User: I have two sequences and want to learn what makes one bind the other better. The target is MPSTHTSLNIHAVFSTKDRRPLIKASIRDDLFGYIGGITKRKGAVPIEIGGIEDHVHILLGVKPTIRLDHILRDIKAGSSGWLKRERQIPFAWQTGYGGFSVSPSRVNGVREYIRNQESHHRRVKFEEEYLSILEAGGVPYDPKYLW
The starting binder, an 86-residue minibinder, is METFEFEFSNIEELKEIAKAVLPKELREILSLNMPFLAEVLEEMKENEEVELVGGDPEDEDGEYTRPGALIRKGDKFILIKRREKQ

Here is the predicted structure of the unmutated complex.
Amino acid sequence: MPSTHTSLNIHAVFSTKDRRPLIKASIRDDLFGYIGGITKRKGAVPIEIGGIEDHVHILLGVKPTIRLDHILRDIKAGSSGWLKRERQIPFAWQTGYGGFSVSPSRVNGVREYIRNQESHHRRVKFEEEYLSILEAGGVPYDPKYLW
Amino acid sequence: METFEFEFSNIEELKEIAKAVLPKELREILSLNMPFLAEVLEEMKENEEVELVGGDPEDEDGEYTRPGALIRKGDKFILIKRREKQ
């Protein structure tokens, strides 16, 4: 017998075309609210939405019968249109999306990860740039002593 | 549908496998999540499965795609890669 109470949690990610930094901090709350609205209208639960200037994370609660690619298509088309028409921002998303399933025990961890995207990605970019400088200079290093 | 299995022990090995075997869009998206994925790998329980998802919402034949999964097996992990859309 099928369960009508079963849900699946999906952590999905999609980025701006060519990773252009189009999603400025001043528009993020409104953009994420708009995405949340589309998500609800398509019958899914927007558990958490976040991101930085070049990509969006969304944690979705969906029933197993829901076509995830259709929801993301509608999110991407609707939010792109809203940005162009209502905010006059030249805007395109990169084709495609990716992500992972999230077990119930990890939902809160994923929410926290999504909420902290600005801090997380700033630290990672700095670390990657610093390591590139060391490697280009031929400097040996031990990763545990860099940070 | 054909499936391929790749064994790995840590996130760095997963990165190398992903460069070789996963579609470009999924590789790019996974790299944006790599630090979080490292935490997931540390916390996965024996035989726990994490489904990978991805697709092109603009594709007219576009179906939900499940290009692979990660499974914990002992002190190692398996990346399952699926070759065809469902």
What is the target, and where does the binder sit?

Reply: The target is an IS200/IS605 family transposase from a Pyrinomonadaceae bacterium, perhaps just one domain of it. Enzymes of this family move DNA elements as single strands. In the starting model, the binder lays its second helix, its second strand and the loop after that strand against the target. The target's side of the site has a nonpolar part, with V13, F100, V110 and Y113, and a basic part, with R19, R67 and R106. The glycine-rich stretch G96 to G99 runs alongside. Structures and effects here are all calculated from models; no experiment stands behind them.

User: Start with the loop. Does P57→Q leave binding intact?

Reply: In the template, the binder's P57 rests against L72, R73, G96 and Y97 of the target. The prediction is no: the mutation impairs binding badly. The model finds no placement of the Q57 variant it can trust, so there are no new contacts to read. A likely reason is that glutamine swaps a compact nonpolar side chain for a longer polar one. The template keeps P57.

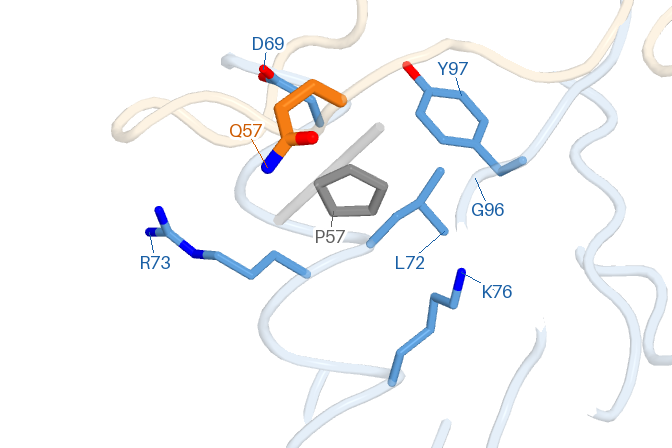
P57→Q beside target residues L72, R73, G96 and Y97, with the old side chain gray, the new one orange and the target's residues blue. Only one of the repeated predictions is pictured each time, with dashes for its possible hydrogen bonds; the text counts only contacts that most of the models share.

User: Next, a triple. Would I29→M/E51→I/A69→S make the binder better?

Reply: On the binder's second helix, I29 touches V13 and G98. On its second strand, E51 is held to S101 by backbone hydrogen bonds, and A69, on the third strand, has no steady contact with the target. Probably, yes: binding is predicted to improve. M29 still meets V13 and G98 and now reaches G99 and F100, while I51 keeps the backbone bonds and adds side-chain contact with S101. S69 still touches nothing. Nearby, E25 gains G96 and Y97, and E28 gains a hydrogen bond to S15. The longer M29 and the nonpolar I51 may both help, but the step can't divide the credit. All three mutations enter the template.

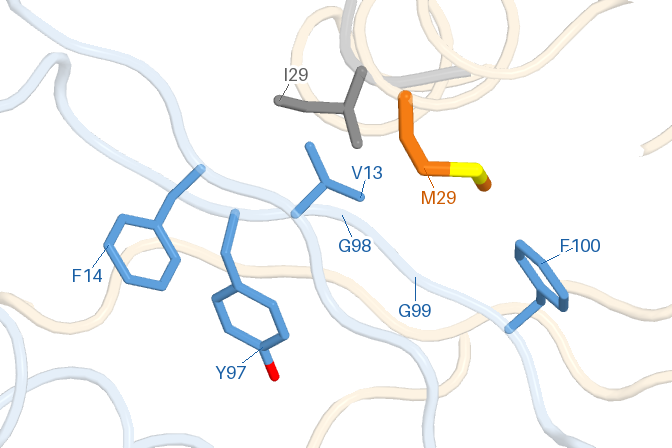
I29→M near target residues V13, G98, G99 and F100.

User: From that template, is it true that L37→V/G62→V/E63→R would leave binding to the target unaffected?

Reply: L37, on the helix, presses against F100. In the loop, G62 and E63 make only light contact with R67 and D69. No, binding would be expected to drop. V37 keeps just a faint touch on F100, V62 has no steady contact, and R63 meets D69 but also sits close to R67, which carries the same positive charge. Less nonpolar surface on F100 and repulsion at R67 are both plausible costs, and the step doesn't separate them. The template stays as it was.

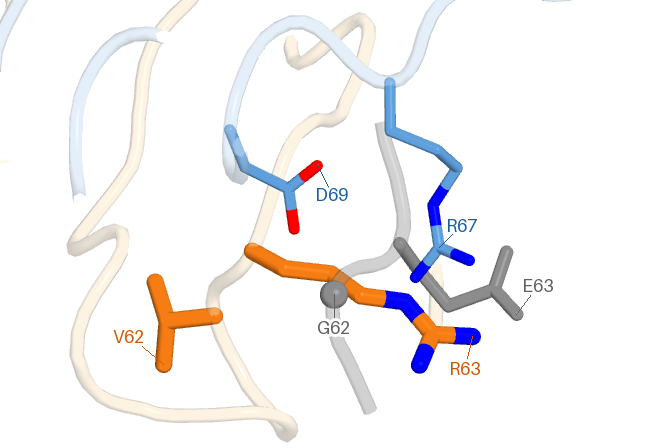
G62→V and E63→R near target residues R67 and D69.

User: Tighter or looser binding after V53→S?

Reply: V53 sits on the second strand. Its side chain lies against I10, L68 and G99, and its backbone pairs with that of G99. Looser, by a wide margin, according to the prediction. The model no longer settles on a reliable arrangement, so what S53 would touch can't be said. The likely problem is a small polar side chain where a nonpolar one had been meeting I10 and L68. V53 stays.

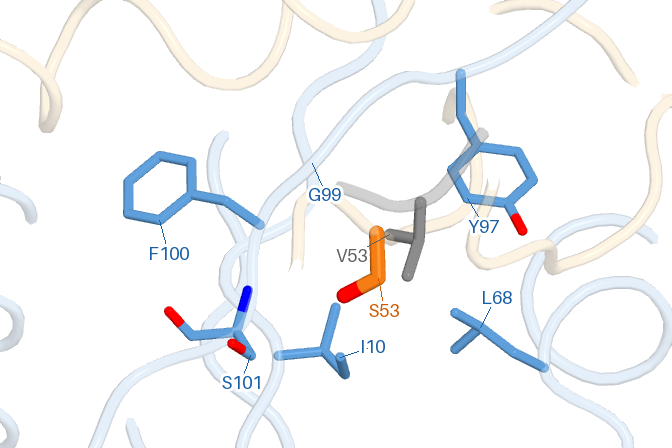
V53→S near target residues I10, L68 and G99.

User: Does F36→M/E48→D leave binding intact?

Reply: F36 is a helix residue in contact with F100, V110 and Y113, and E48, on the second strand, forms a salt bridge with R106. Yes, the predicted binding is essentially untouched. M36 meets the same three residues. D48 loses R106, but the binder's E39 picks up a salt bridge to it, and N33 gains a hydrogen bond to H11. E43's backbone bond to R106 goes, as does I51's packing on S101. Gains and losses may simply offset each other. The pair isn't adopted.

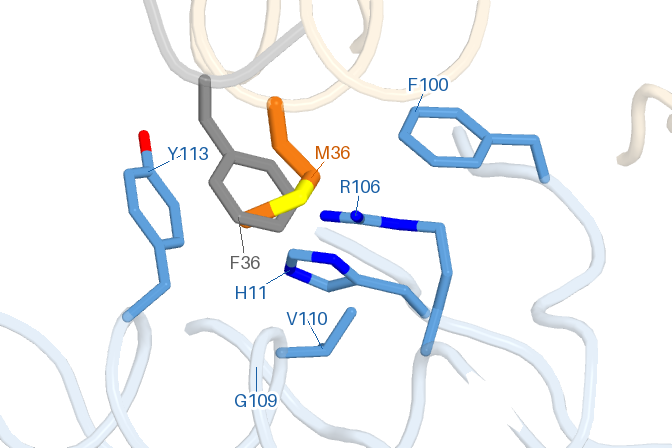
F36→M near target residues F100, V110 and Y113.

User: Would E25→Q/L26→E make the binder better?

Reply: Both are near the start of the second helix. E25 lies against G96 and Y97, and L26 lightly brushes G98 and G99. Probably not; it looks worse in the model. Q25 turns to T95, with a side-chain hydrogen bond to its backbone, while E26 has no steady contact. E28 loses its bond to S15, and M29 loses V13 and F100. Putting a charge in place of nonpolar L26 may be part of the cost, though the two mutations can't be told apart here. The template is unchanged.

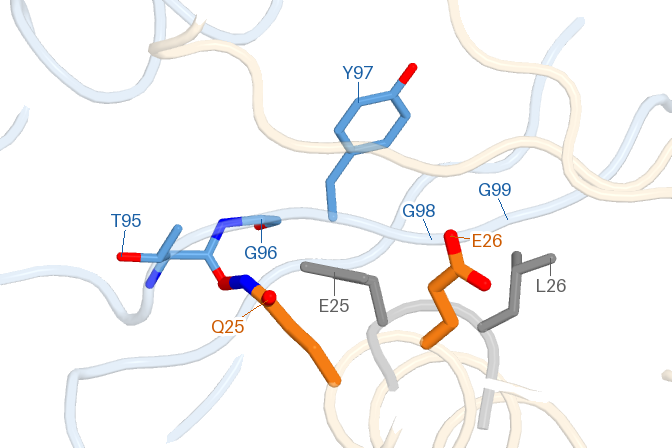
E25→Q and L26→E near target residues T95, G96, Y97, G98 and G99.

User: Is it true that L32→F/G55→E/P57→Y would leave binding to the target unaffected?

Reply: L32, on the helix, touches H55. G55, in the loop, pairs backbone to backbone with Y97, and P57 sits against L72, R73, G96 and Y97. No, binding would drop steeply, by the prediction. No dependable pose comes out, so the new contacts are unknown. All three side chains are larger than the ones they replace, and crowding is a fair guess, but nothing shows which one does the harm. None is kept.

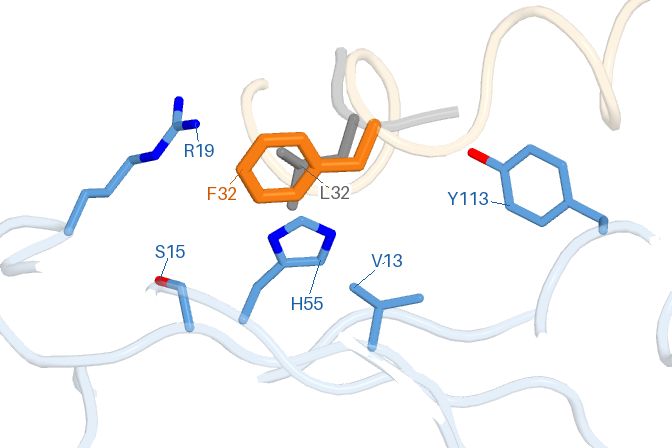
L32→F near target residues R19, H55 and Y113.

User: L26 again, alone this time. Tighter or looser binding after L26→V?

Reply: In the template, L26 makes only that light contact with G98 and G99. Looser, and the predicted loss is large. V26 has no steady contact, and the whole binder shifts on the target. E25 loses Y97, E28 loses S15, and N33 loses a hydrogen bond to Y113. Valine is smaller than leucine, but so faint a contact doesn't explain so big a fall. L26 stays.

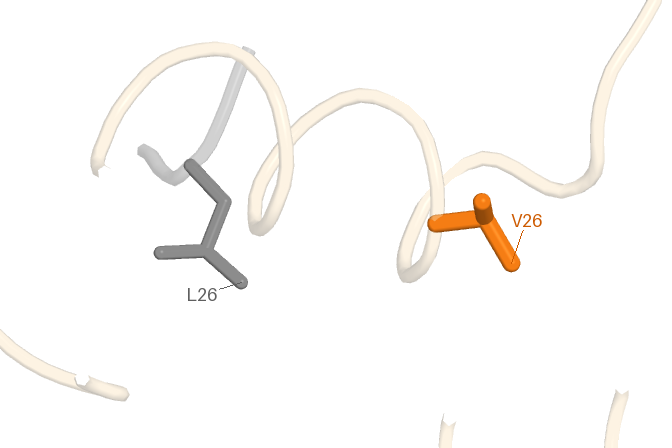
L26→V on the binder's second helix, with no target residue close enough to be drawn.

User: Does P35→E leave binding intact?

Reply: P35 is on the second helix and has no steady contact with the target. Yes, and the mutation is predicted to improve binding. E35 now lightly touches H120. An acidic side chain may suit a histidine, which can carry positive charge, but one faint contact is thin evidence for the gain. E35 joins the template.

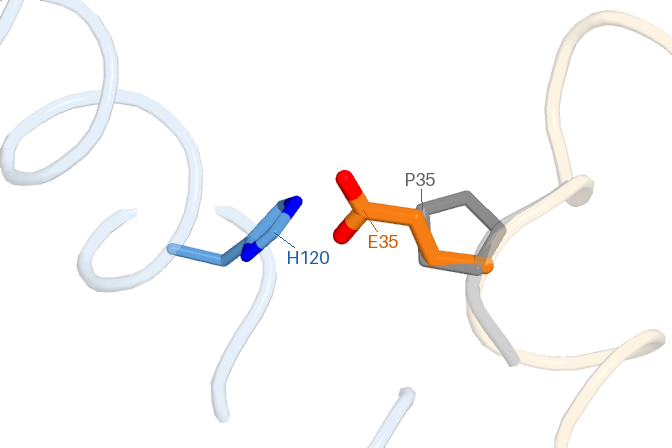
P35→E near target residue H120.

User: With E35 in place, would M29→I/E48→Q/P57→Y make the binder better?

Reply: M29 touches V13, G98, G99 and F100, E48 has its salt bridge with R106, and P57 rests against D69, R73, G96 and Y97. Probably not; it looks far worse in the prediction. I29 retreats to V13 and G98, Q48 only grazes S103, and Y57 swaps most of its neighbours for R73 and K76. E43's backbone bond to R106 is lost too. Neutral glutamine can't replace the salt bridge, and isoleucine covers less of the target, but the blame can't be shared out among the three. The template holds.

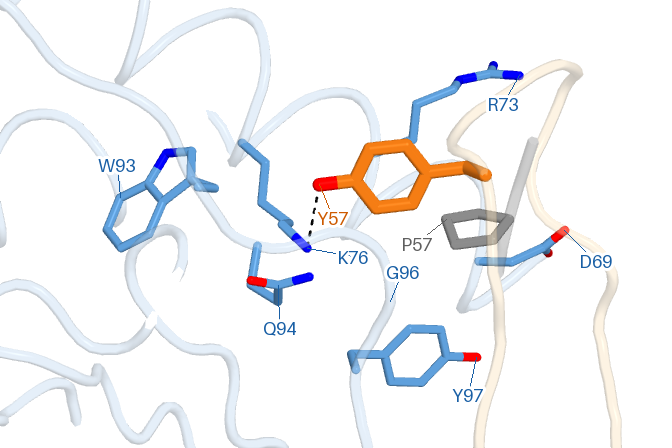
P57→Y near target residues D69, R73, K76, G96 and Y97.

User: Is it true that E58→D would leave binding to the target unaffected?

Reply: E58, in the loop, makes only slight contact with R73. Yes, binding is predicted to be essentially unaffected. D58 makes the same slight contact. Both side chains are acidic, which probably explains why so little changes. E58 remains in the template.

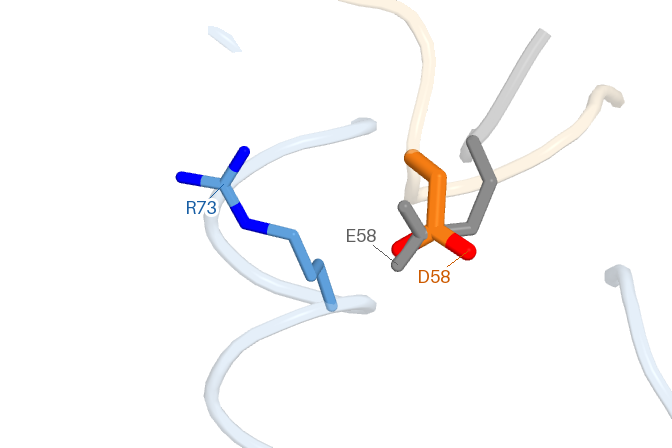
E58→D near target residue R73.

User: Tighter or looser binding after M34→K/F36→L?

Reply: M34, on the helix, has no steady contact with the target, while its neighbour F36 meets F100, V110 and Y113. Tighter, the model predicts. K34 still touches nothing, and L36 keeps all three of F36's partners. Around them, N33 gains a hydrogen bond to H57 but gives up packing against Y113, and V53 adds contact with Y97. L36 keeps the spot nonpolar, but the contacts don't show which mutation brings the gain. Both enter the template.

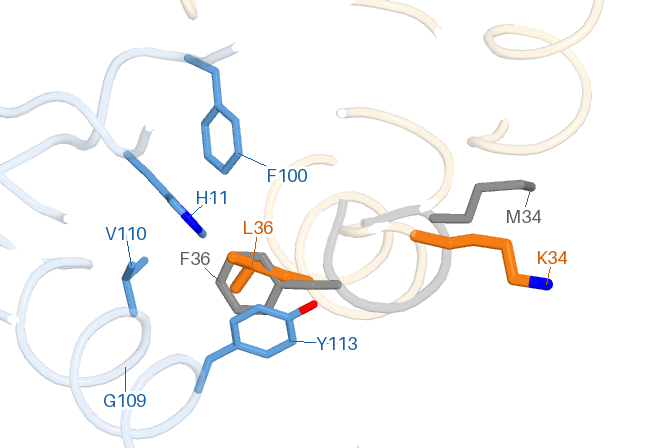
M34→K and F36→L near target residues F100, V110 and Y113.

User: Does N33→T/V50→I leave binding intact?

Reply: N33, on the helix, has its hydrogen bond to H57, and V50, on the second strand, lies against F100. Yes, the prediction is essentially untouched. T33 gives up the bond and sits against F100 instead, and I50 stays on F100. One kind of contact may be making up for the other. The template keeps N33 and V50.

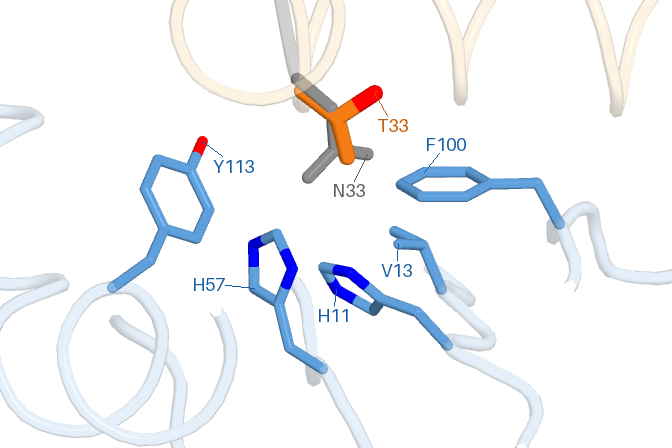
N33→T near target residues H57 and F100.

User: Would L37→A/E48→F make the binder better?

Reply: L37 presses on F100, and E48 holds R106 through a salt bridge. Probably not; the outlook is far worse. The model gives no trustworthy pose, so there are no new contacts to compare. Alanine offers F100 much less nonpolar surface, and phenylalanine has no charge for R106. Either could matter, and the step doesn't isolate them. Neither is adopted.

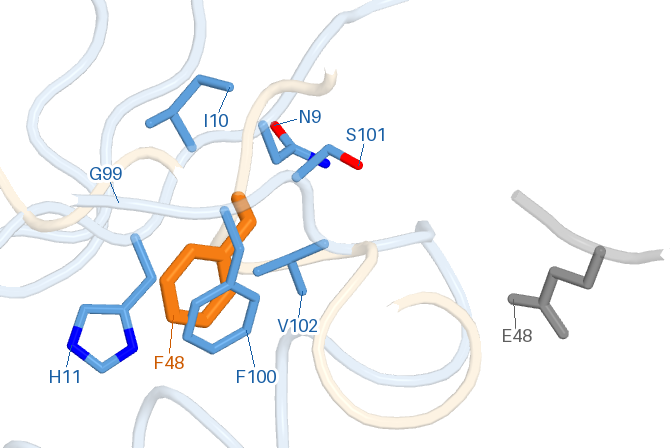
E48→F near target residues G99, F100 and S101.

User: Is it true that F6→Y/N33→T/V50→I would leave binding to the target unaffected?

Reply: F6, on the first strand, has no steady contact with the target. N33 bonds to H57, and V50 touches F100. Yes, essentially unaffected, by the prediction. Y6 still touches nothing, while T33 and I50 both meet F100. V53 loses its contact with Y97. With position 6 away from the interface, a small effect there is unsurprising. The template doesn't change.

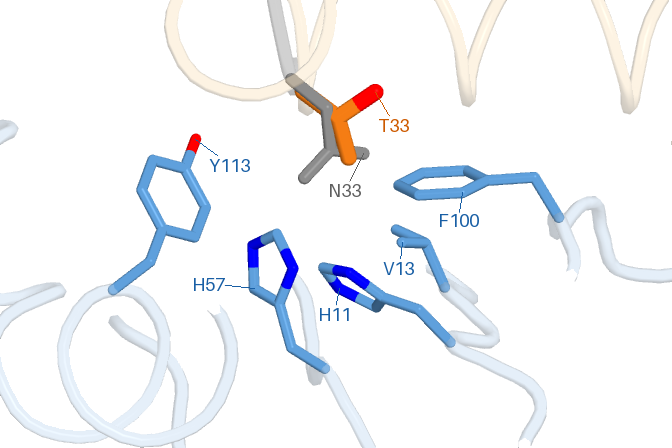
N33→T, one of three mutations in this step, near target residues H57 and F100.

User: Tighter or looser binding after V50→I by itself?

Reply: V50's one contact is with F100. Neither, really; the predicted binding is about the same. I50 meets F100 just as V50 does. Both side chains are nonpolar and similar in size, which probably accounts for it. V50 stays.

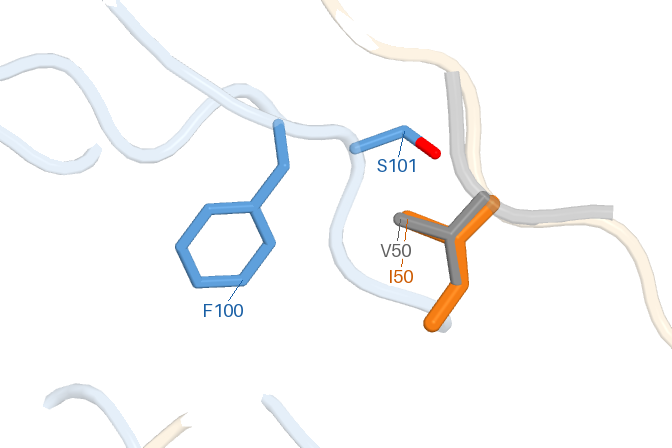
V50→I near target residues F100 and S101.

User: So which design comes out best?

Reply: The template as it now stands: the starting binder with I29→M, M34→K, P35→E, F36→L, E51→I and A69→S. It is predicted to bind far better than the start. Its sequence is METFEFEFSNIEELKEIAKAVLPKELREMLSLNKELLAEVLEEMKENEEVILVGGDPEDEDGEYTRPGSLIRKGDKFILIKRREKQ

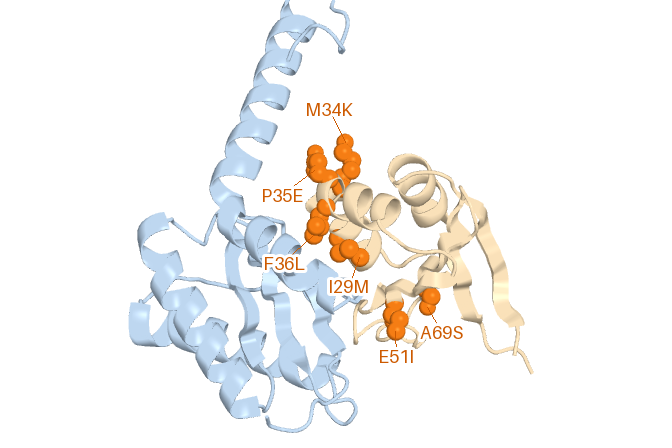
The whole final complex, with the target pale blue, the binder pale orange and the side chains that differ from the start as orange spheres.

User: What does this target want from a binder?

Reply: The predictions favor nonpolar side chains facing F100 and its neighbours. Position 36 accepts phenylalanine, methionine or leucine, and position 50 takes valine or isoleucine equally well. Leucine looks best at 37, since valine and alanine both appear in losing steps, though never alone. At 29, methionine reaches further than isoleucine, again only in combinations.

The firmest warnings come from single mutations. Keep V53 nonpolar, because serine there is predicted to be very costly. Keep P57, because glutamine fares very badly alone and tyrosine sits in two failing triples. Keep L26 too, even though its contacts don't show why it matters.

Around R106, acidic residues suit the positive charge. E43 and E48 both form salt bridges with it in the final model, and E28 forms one with R19. E48 is less certain: aspartate is tolerated alongside F36→M, while glutamine and phenylalanine appear only in failing combinations. An acid also serves at 58, near R73. Avoid arginine at 63, close to R67, though that warning comes from a mixed step.

Strand 2 should keep its backbone pairing with G99 and S101, and G55 its pairing with Y97. Position 33 is more forgiving: asparagine and threonine come out about level in the steps that swap them.